The target is the TAFH domain of mouse transcription initiation factor TFIID subunit 4B: ENVKKCKNFLSMLIKLACSGSQSPEMGQNVKRLVEQLLDAEIEAEEFTRKLYIELKSAPQPHLVPFLKKSVVALRQLLPNSQSFIENCVKEVSGDVVI

The starting binder is an antibody Fv: VH: EVQLVQSGAEVKKPGSSVKVSCKASGGTSFRILISWVRQAPGQGLEWMGGIIPLYDYTNYAQKFQGRVTITADESTSTAYMELSSLRSEDTAVYYCARQAALTPNPEESVLSWGQGTLVTVSS VL: NFMLTQPHSVSESPGKTVTISCTRSSGSIGSSFVYWYQQRPGSAPTTVIYRNSYRPSGVPDRFSGSIDSSSNSASLTISGLKTEDEADYYCQSEDSSTGIVVFGGGTKLTVL

The two are predicted to dock like this:
Amino acid sequence: ENVKKCKNFLSMLIKLACSGSQSPEMGQNVKRLVEQLLDAEIEAEEFTRKLYIELKSAPQPHLVPFLKKSVVALRQLLPNSQSFIENCVKEVSGDVVI
Amino acid sequence: EVQLVQSGAEVKKPGSSVKVSCKASGGTSFRILISWVRQAPGQGLEWMGGIIPLYDYTNYAQKFQGRVTITADESTSTAYMELSSLRSEDTAVYYCARQAALTPNPEESVLSWGQGTLVTVSS
Amino acid sequence: NFMLTQPHSVSESPGKTVTISCTRSSGSIGSSFVYWYQQRPGSAPTTVIYRNSYRPSGVPDRFSGSIDSSSNSASLTISGLKTEDEADYYCQSEDSSTGIVVFGGGTKLTVL
């Protein structure tokens, strides 16, 4: 359940950053942060710090503990981070065929 | 622009419970913080707790720990605050307030307030 | 786990400028955003300042917010005071480590 919520959270971050009202640079940067998190190149603390800077957002309370509980299991569920990110981008464009 | 509509006023007896609802229209509900704030007659604003539905996370002020339960139903975009073991000092107007938790759009950081729900506790 | 202290009341004449302080008791005022709310009698609060210094659409530019790290405080400044500004004003911040939300005690502004 926490793994599914984490997957949905990361998917929605990509969709938010890649939406038409945002700069292309923000979309690329958020995708890179999610990729690095899923590939274990960064952990929850560094991910959230950089995310707040990129989104120009106030710190979200309890985001770090939430990610710590779920991201390890999510990495095992999603062995191909690029496929996950590509699917999120397809949903923004509306070209997803099921 | 998000509108928050709360359930109507209630009169309760000491020892009972009250559950106040807060329905949001517009915006994206899954990235939000919903807070509950009360105001006793002639008093200031007092934070009771809040929920971030995406994380399934609740946080309560110590004063209300054990008496307050905050929940959300994302399918109906409705948050609830339930306060148990009511006393006369719980007579207050109860507000819900909503803020987008993570957003690049600064106008979505503006806290939206419900109209308030008067809860009167009397015998 | 911190308190936000506001003066209980302030008063000033129409056309003048008033500043309402909001002092944080522990931890840095700059560690979280400060919000300011206006509440007229019988009404729900409304936001007049968000993220320290920004005004929502519809709030006159005579309302301004600022942060002073040296005094560990935030300030709401209202210039060109009007009788309609008579209200209670609350500052609000949060503990970034716990997510506990703190309101100031409120300031009653009287416009003489």

The site spans helices bearing Lys5, Phe9, Leu16, Tyr52 and Phe66, and a loop from Lys56 to His62. Binder residues are marked HC (heavy chain) or LC (light chain), unmarked residues are the target's, and numbering is sequential along each chain. All structures and outcomes here are model predictions, with no experiment behind them. The starting Fv is the current lead until a mutant outranks it.

HC Thr28→Asn/Tyr57→Trp/Ala101→Val changes a threonine without steady contacts, a tyrosine hydrogen-bonded and packed to His62, and an alanine grazing Ser57 and Gln60. The mutant ranks higher and becomes the current lead. HC Trp57 keeps both His62 interactions and HC Val101 rests against Gln60, so fuller coverage of the loop may explain the gain.

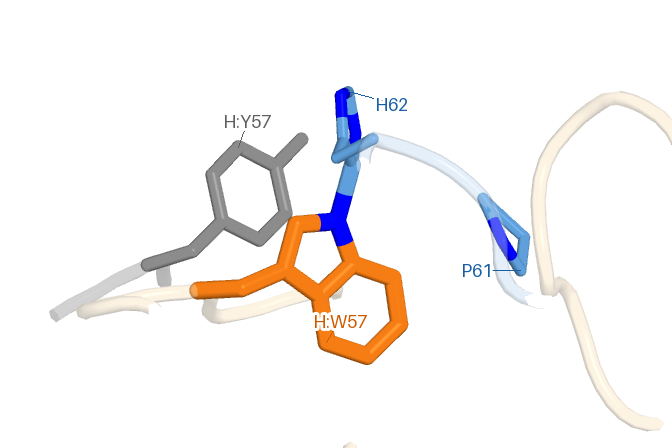
HC Tyr57→Trp is shown by Pro61 and His62, with the old side chain gray, the new orange and target residues blue. Here and below, any dashes link polar atoms that lie close in one sampled model; a bond that most other predictions lack is treated as absent in the text.

HC Val101→Leu with LC Ser97→Phe/Thr98→Ile enlarges the Gln60 contact and two residues skimming Pro61. Predicted binding is sharply reduced. No reliable complex emerges, so crowding along the loop is only a guess.

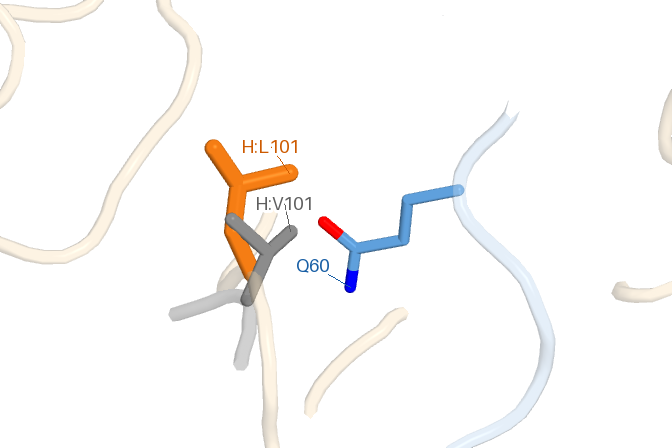
HC Val101→Leu is shown beside Gln60.

HC Arg31→Met/Leu54→Phe/Tyr55→Lys alters residues lying against Leu16, Phe9, and Leu63 and Phe66, respectively. It ranks slightly lower. The binder shifts, HC Met31 finds no steady partner, and HC Asp56 loses its Lys5 salt bridge. HC Phe54 stays on Phe9, while HC Lys55 hydrogen-bonds to His62, perhaps a poor trade for hydrophobic packing.

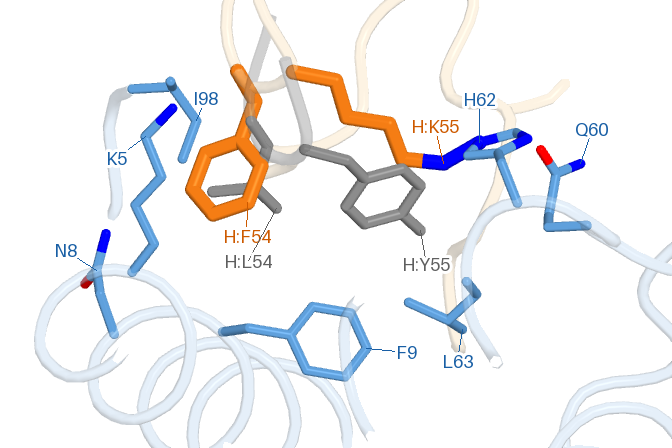
HC Tyr55→Lys/Leu54→Phe appears with Phe9, His62 and Leu63.

HC Arg31→Ser/Asp56→Gln/Leu102→Gln/Pro104→Met replaces a Leu16 contact, the Lys5 salt bridge, a leucine among Phe9, Tyr52, Gln60 and Leu63, and a proline against Leu16, Gln22, Met26 and Leu55. This is expected to hurt greatly. The binder cannot be placed confidently; burying a polar amide at HC 102 is one possible cause.

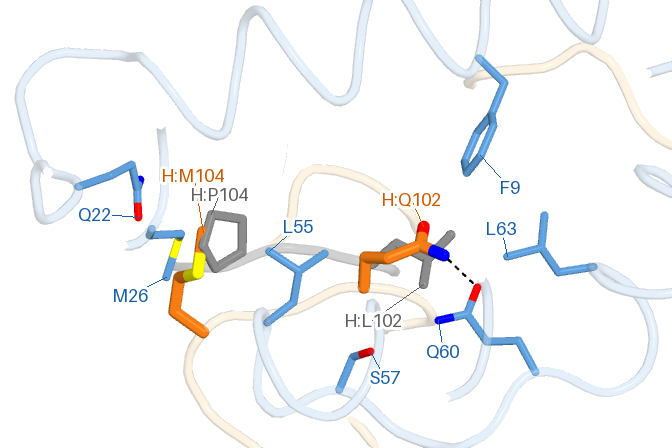
HC Leu102→Gln/Pro104→Met appears with Phe9, Met26, Leu55 and Leu63.

HC Leu102→Phe with LC Ser97→Val/Gly99→Tyr changes that same leucine and two residues at the edge of Pro61. Predicted binding is essentially unchanged. HC Phe102 keeps Phe9, Gln60 and Leu63 but not Tyr52, and LC Tyr99 covers Pro61. New packing may offset losses that include the Lys5 salt bridge.

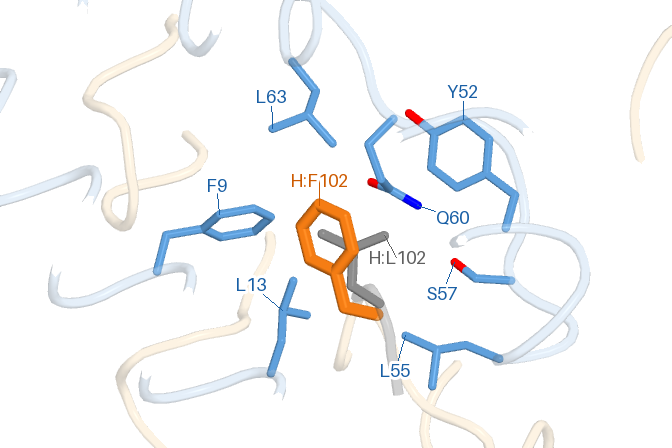
HC Leu102→Phe is drawn with Phe9, Tyr52 and Leu63.

HC Trp57→His with LC Phe33→Val shrinks the aromatics on His62 and Ala58. The pair is predicted to diminish binding. HC His57 retains its His62 interactions, but LC Val33 hardly reaches Ala58, and HC Leu54 and HC Pro104 lose packing. Less buried nonpolar surface is the likely cost.

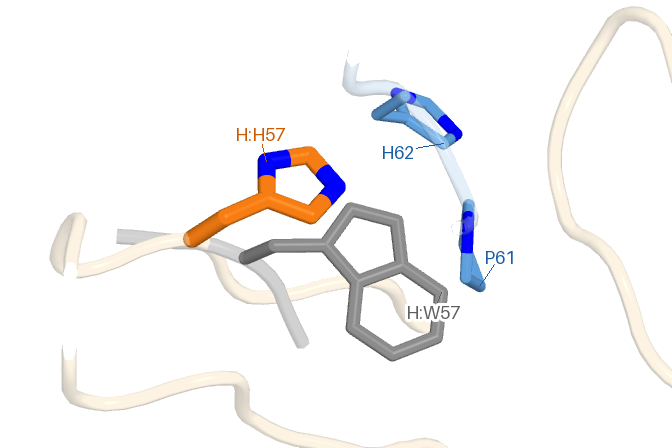
HC Trp57→His is shown by Pro61 and His62.

HC Tyr55→His with LC Glu94→Trp/Ser96→Phe replaces the ring on Leu63 and Phe66, a glutamate without a steady partner, and a serine grazing Pro61. The mutant ranks far lower. With no dependable structure, a more polar ring and excess light-chain bulk both remain suspects.

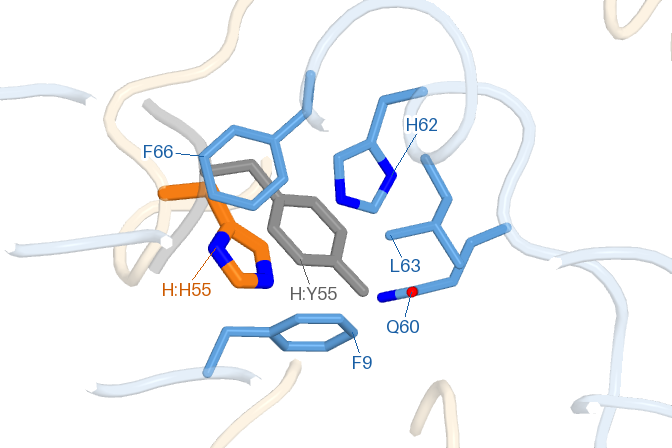
HC Tyr55→His appears with His62, Leu63 and Phe66.

HC Leu54→Gln/Leu102→Ile changes two leucines that touch Phe9. It ranks about level with the current lead. HC Gln54 keeps Phe9 and hydrogen-bonds to the Lys5 backbone, while HC Ile102 holds Tyr52, Gln60 and Leu63, suggesting that this pocket accepts another hydrophobic shape.

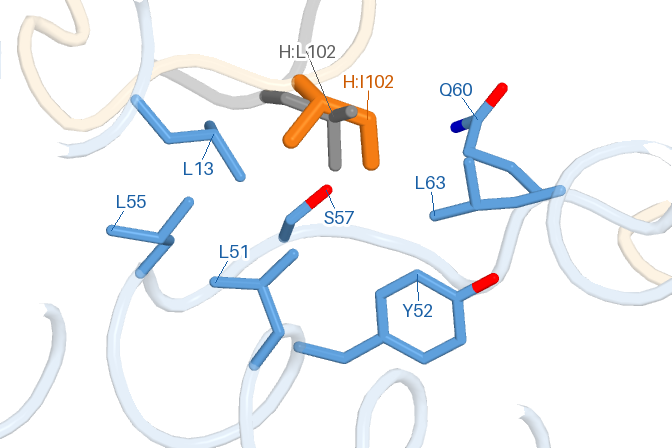
HC Leu102→Ile is drawn with Tyr52, Gln60 and Leu63.

HC Leu54→Phe/Pro104→Tyr with LC Phe33→Arg alters contacts with Phe9, the Leu16 and Met26 patch, and Ala58. Predicted binding is reduced. HC Tyr104 reaches Ala17, Val30 and the Leu13 backbone, and HC Phe54 keeps Phe9, but LC Arg33 leaves Ala58. Losing that aromatic cover may outweigh the added contacts.

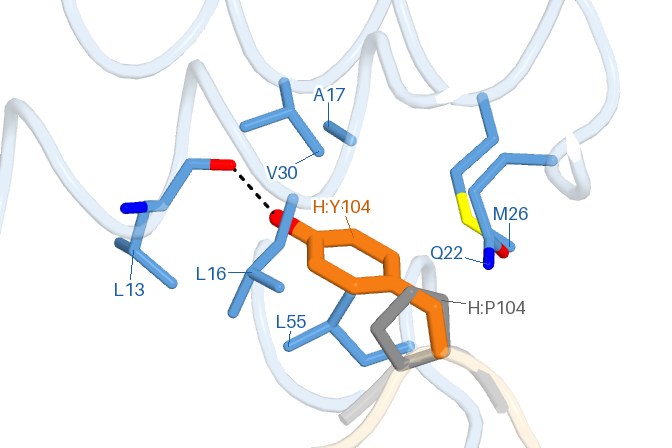
HC Pro104→Tyr appears among Leu13, Leu16, Met26 and Val30.

HC Leu54→Phe/Trp57→Tyr/Val101→Pro with LC Ser96→Thr changes residues meeting Phe9, His62, Gln60 and, faintly, Pro61. The ranking hardly moves. HC Phe54 spreads onto Lys5, Asn8 and the target's C-terminus, HC Pro101 makes a backbone hydrogen bond to Ser57, and LC Thr96 meets Pro59. HC Tyr57 lacks the His62 hydrogen bond, possibly offsetting these gains.

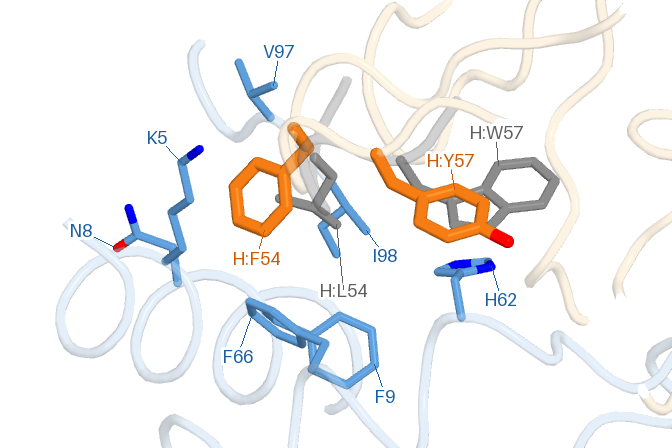
HC Leu54→Phe/Trp57→Tyr is shown with Lys5, Asn8, Phe9 and His62.

HC Leu54→Phe/Tyr55→Ile/Val101→Leu swaps the side chains on Phe9, on Leu63 and Phe66, and on Gln60. Predicted binding stays about the same. HC Ile55 trades Leu63 for His62 while the others keep their partners, consistent with an even exchange of packing.

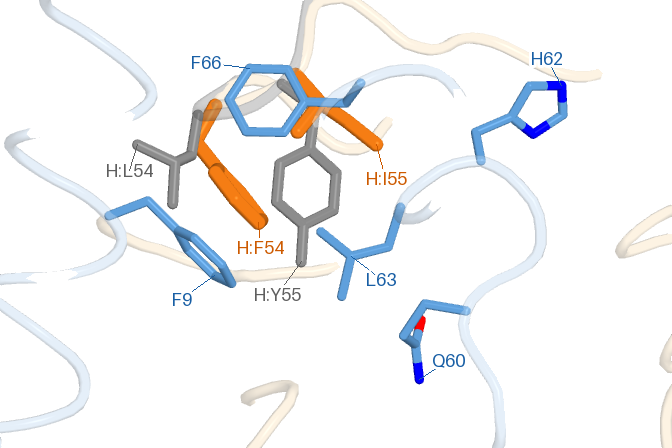
HC Tyr55→Ile/Leu54→Phe appears with Phe9, His62 and Phe66.

HC Tyr55→Gly with LC Ser97→Ile/Gly99→Val removes the ring on Leu63 and Phe66 and enlarges two residues brushing Pro61. The mutant roughly ties the current lead. HC Gly55 scarcely reaches Phe66, but HC Leu54 takes up that contact and LC Val99 covers Pro61, which may compensate.

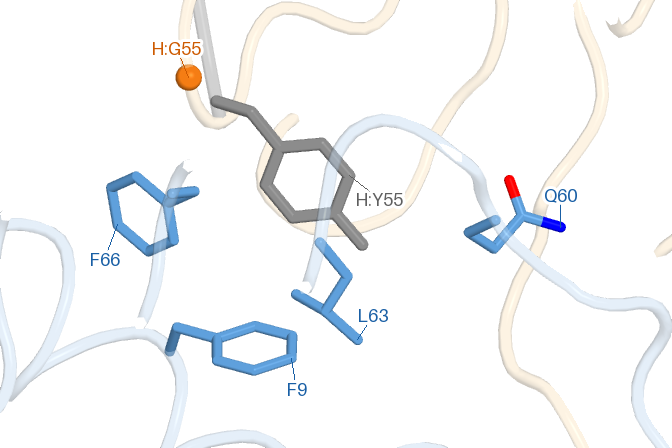
HC Tyr55→Gly is drawn with Leu63 and Phe66.

HC Ile52→Val/Leu54→Phe trims a residue grazing Gln60 and enlarges one on Phe9. It is predicted to boost binding and becomes the current lead. HC Phe54 lies across Lys5, Phe9 and Met12, its backbone hydrogen-bonding to Lys5, though the HC Asp56 salt bridge goes. Earlier mutants with this phenylalanine gained nothing, so its value may depend on neighbors such as HC Val52, which only skims His62.

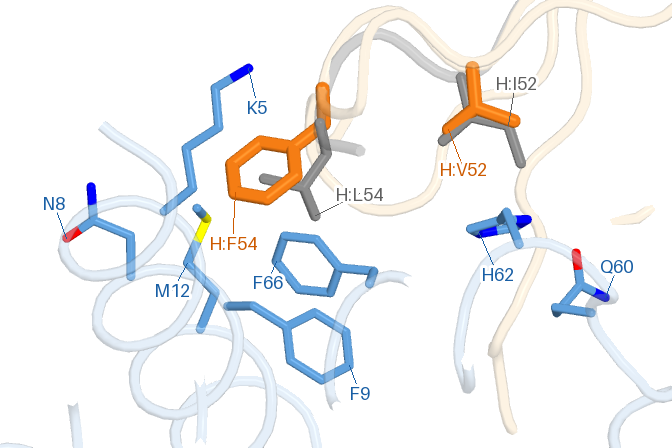
HC Leu54→Phe/Ile52→Val is shown with Lys5, Phe9, Met12 and His62.

HC Tyr55→Ile with LC Tyr54→Asn/Ser96→Thr changes a ring now on His62, Leu63 and Phe66, a tyrosine without steady contacts, and a serine now on Pro59. It ranks lower. HC Ile55 misses Leu63, and HC Phe54 loses Met12 and its Lys5 hydrogen bond, suggesting a disturbed heavy-chain loop.

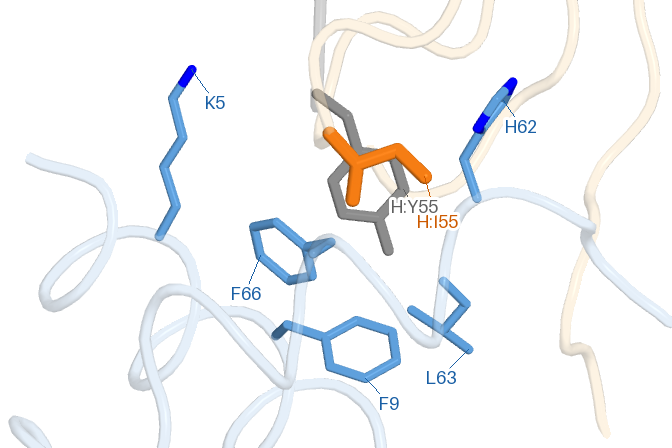
HC Tyr55→Ile appears with His62, Leu63 and Phe66.

HC Tyr55→Ile with LC Ser96→Thr repeats the mutations at the Phe66 patch and Pro59, leaving LC Tyr54 intact. This too is expected to hurt. The same contacts disappear although the Lys5 salt bridge returns, so the drop does not require LC Asn54.

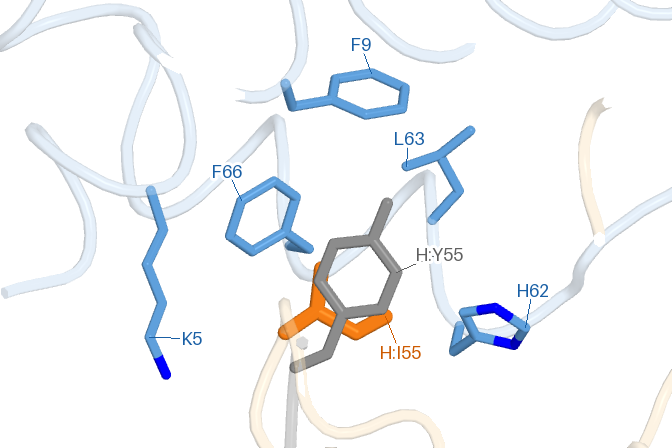
HC Tyr55→Ile is drawn with Lys5, Phe9, Leu63 and Phe66.

HC Arg31→Val/Val101→Tyr replaces contacts with Leu16 and Gln60. Predicted binding is little changed. In a shifted pose, HC Val31 meets Phe9, HC Phe30 takes over Leu16 and HC Tyr101 keeps Gln60. Lost packing on Met12, Leu63 and Phe66 may cancel any benefit.

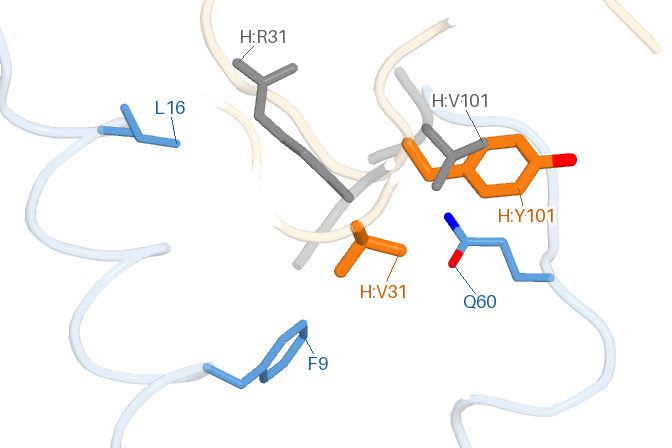
HC Arg31→Val/Val101→Tyr appears with Phe9, Leu16 and Gln60.

HC Leu102→Gln with LC Arg51→Asp changes the leucine between Phe9 and Tyr52 and an arginine hydrogen-bonded to the Lys56 backbone. The mutant ranks far lower and yields no trustworthy pose. Both mutants carrying HC Gln102 fare badly, suggesting that the pocket resists polarity, though the charge reversal could also contribute.

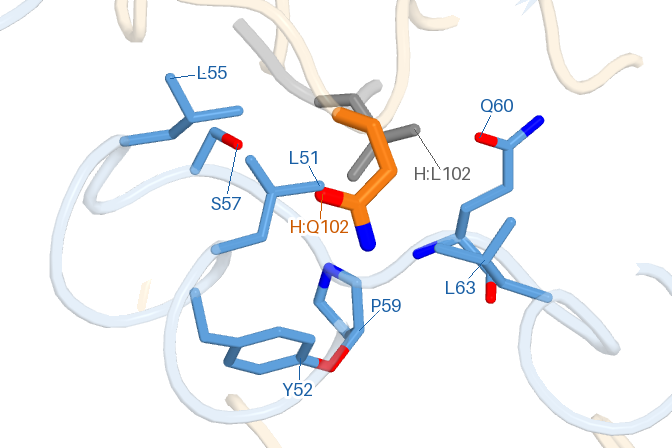
HC Leu102→Gln is shown among Leu51, Tyr52, Leu55 and Leu63.

HC Ser29→Lys/Arg31→Met/Tyr55→Ile with LC Ser96→Thr changes a serine without steady contacts and the residues on Leu16, the Phe66 patch and Pro59. Predicted binding is greatly improved, making this the current lead. HC Met31 settles on Phe9, HC Phe30 gains Leu16, HC Ile55 keeps Phe66 and the Lys5 salt bridge returns. The last two mutations hurt as a pair, so the rescue traces to the first two. HC Lys29 has no steady partner, making repacking around HC Met31 the likelier cause, although that methionine made no lasting contact in an earlier background.

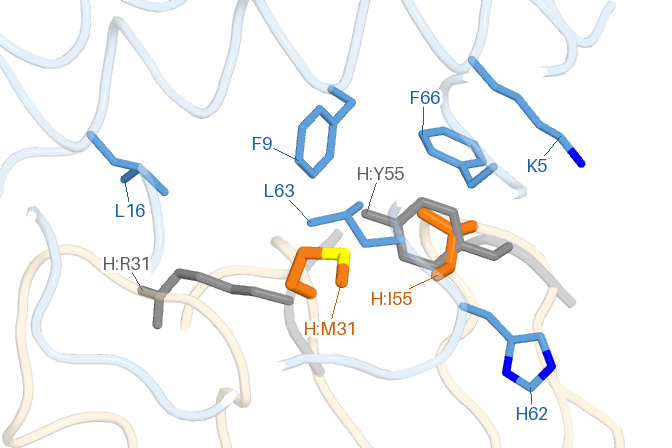
HC Tyr55→Ile/Arg31→Met appears with Phe9, Leu16 and Phe66.

HC Trp57→Leu/Val101→Gln/Asn105→Lys with LC Phe33→Leu alters residues on His62, on Ser57 and Gln60, near Gln22, and on Ser57 and Ala58. Predicted binding holds about steady. Both leucines preserve the aromatics' contacts, HC Gln101 adds a side-chain hydrogen bond to Gln60 but loses the Ser57 bond, and HC Lys105 stays peripheral, apparently an even trade.

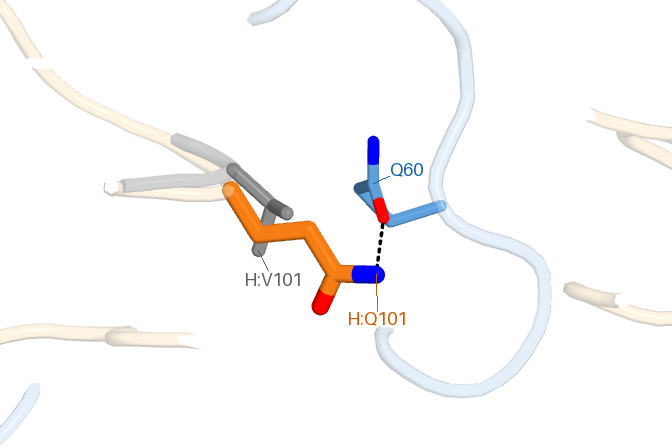
HC Val101→Gln is shown beside Gln60.

The best design ranks far above the start and carries HC Thr28→Asn/Ser29→Lys/Arg31→Met/Ile52→Val/Leu54→Phe/Tyr55→Ile/Tyr57→Trp/Ala101→Val with LC Ser96→Thr: VH: EVQLVQSGAEVKKPGSSVKVSCKASGGNKFMILISWVRQAPGQGLEWMGGIVPFIDWTNYAQKFQGRVTITADESTSTAYMELSSLRSEDTAVYYCARQAVLTPNPEESVLSWGQGTLVTVSS VL: NFMLTQPHSVSESPGKTVTISCTRSSGSIGSSFVYWYQQRPGSAPTTVIYRNSYRPSGVPDRFSGSIDSSSNSASLTISGLKTEDEADYYCQSEDTSTGIVVFGGGTKLTVL

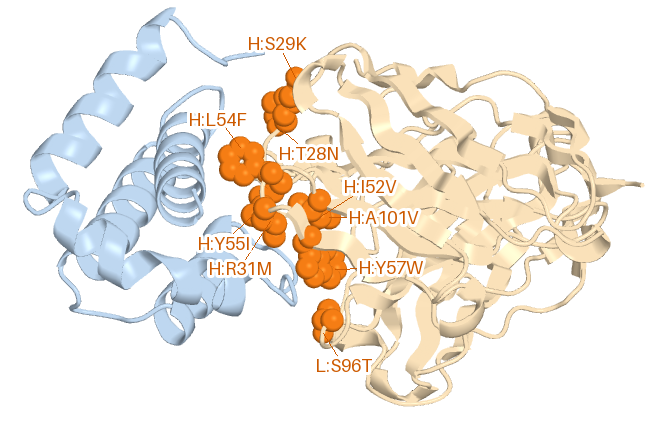
The whole complex shows the target in pale blue, the binder in pale orange and side chains that differ from the start as orange spheres.

The predictions favor hydrophobic coverage of the helix bearing Phe9, Met12 and Leu16, supplied by HC Phe30, HC Met31 and HC Phe54, with HC Ile55 on Phe66. HC 102 is best kept nonpolar in the pocket by Tyr52, where leucine, isoleucine and phenylalanine all appear acceptable, and compact HC Pro104 suits Leu16, Ala17 and Leu55. Along the target loop, they favor sizable nonpolar side chains at HC 57 on His62 and LC 33 on Ala58, with HC Val101 packing on Gln60 and bonding through its backbone. The hydrogen bond from LC Arg51 to Lys56 seems worth keeping, while the Lys5 salt bridge looks dispensable.

They disfavor glutamine at HC 102, valine or arginine at LC 33, and paired bulky additions across LC 94 to 98, though each was seen only alongside other mutations. HC 55 is best judged together with HC 29 and 31, since the same isoleucine appears in both lower-ranked mutants and the best design.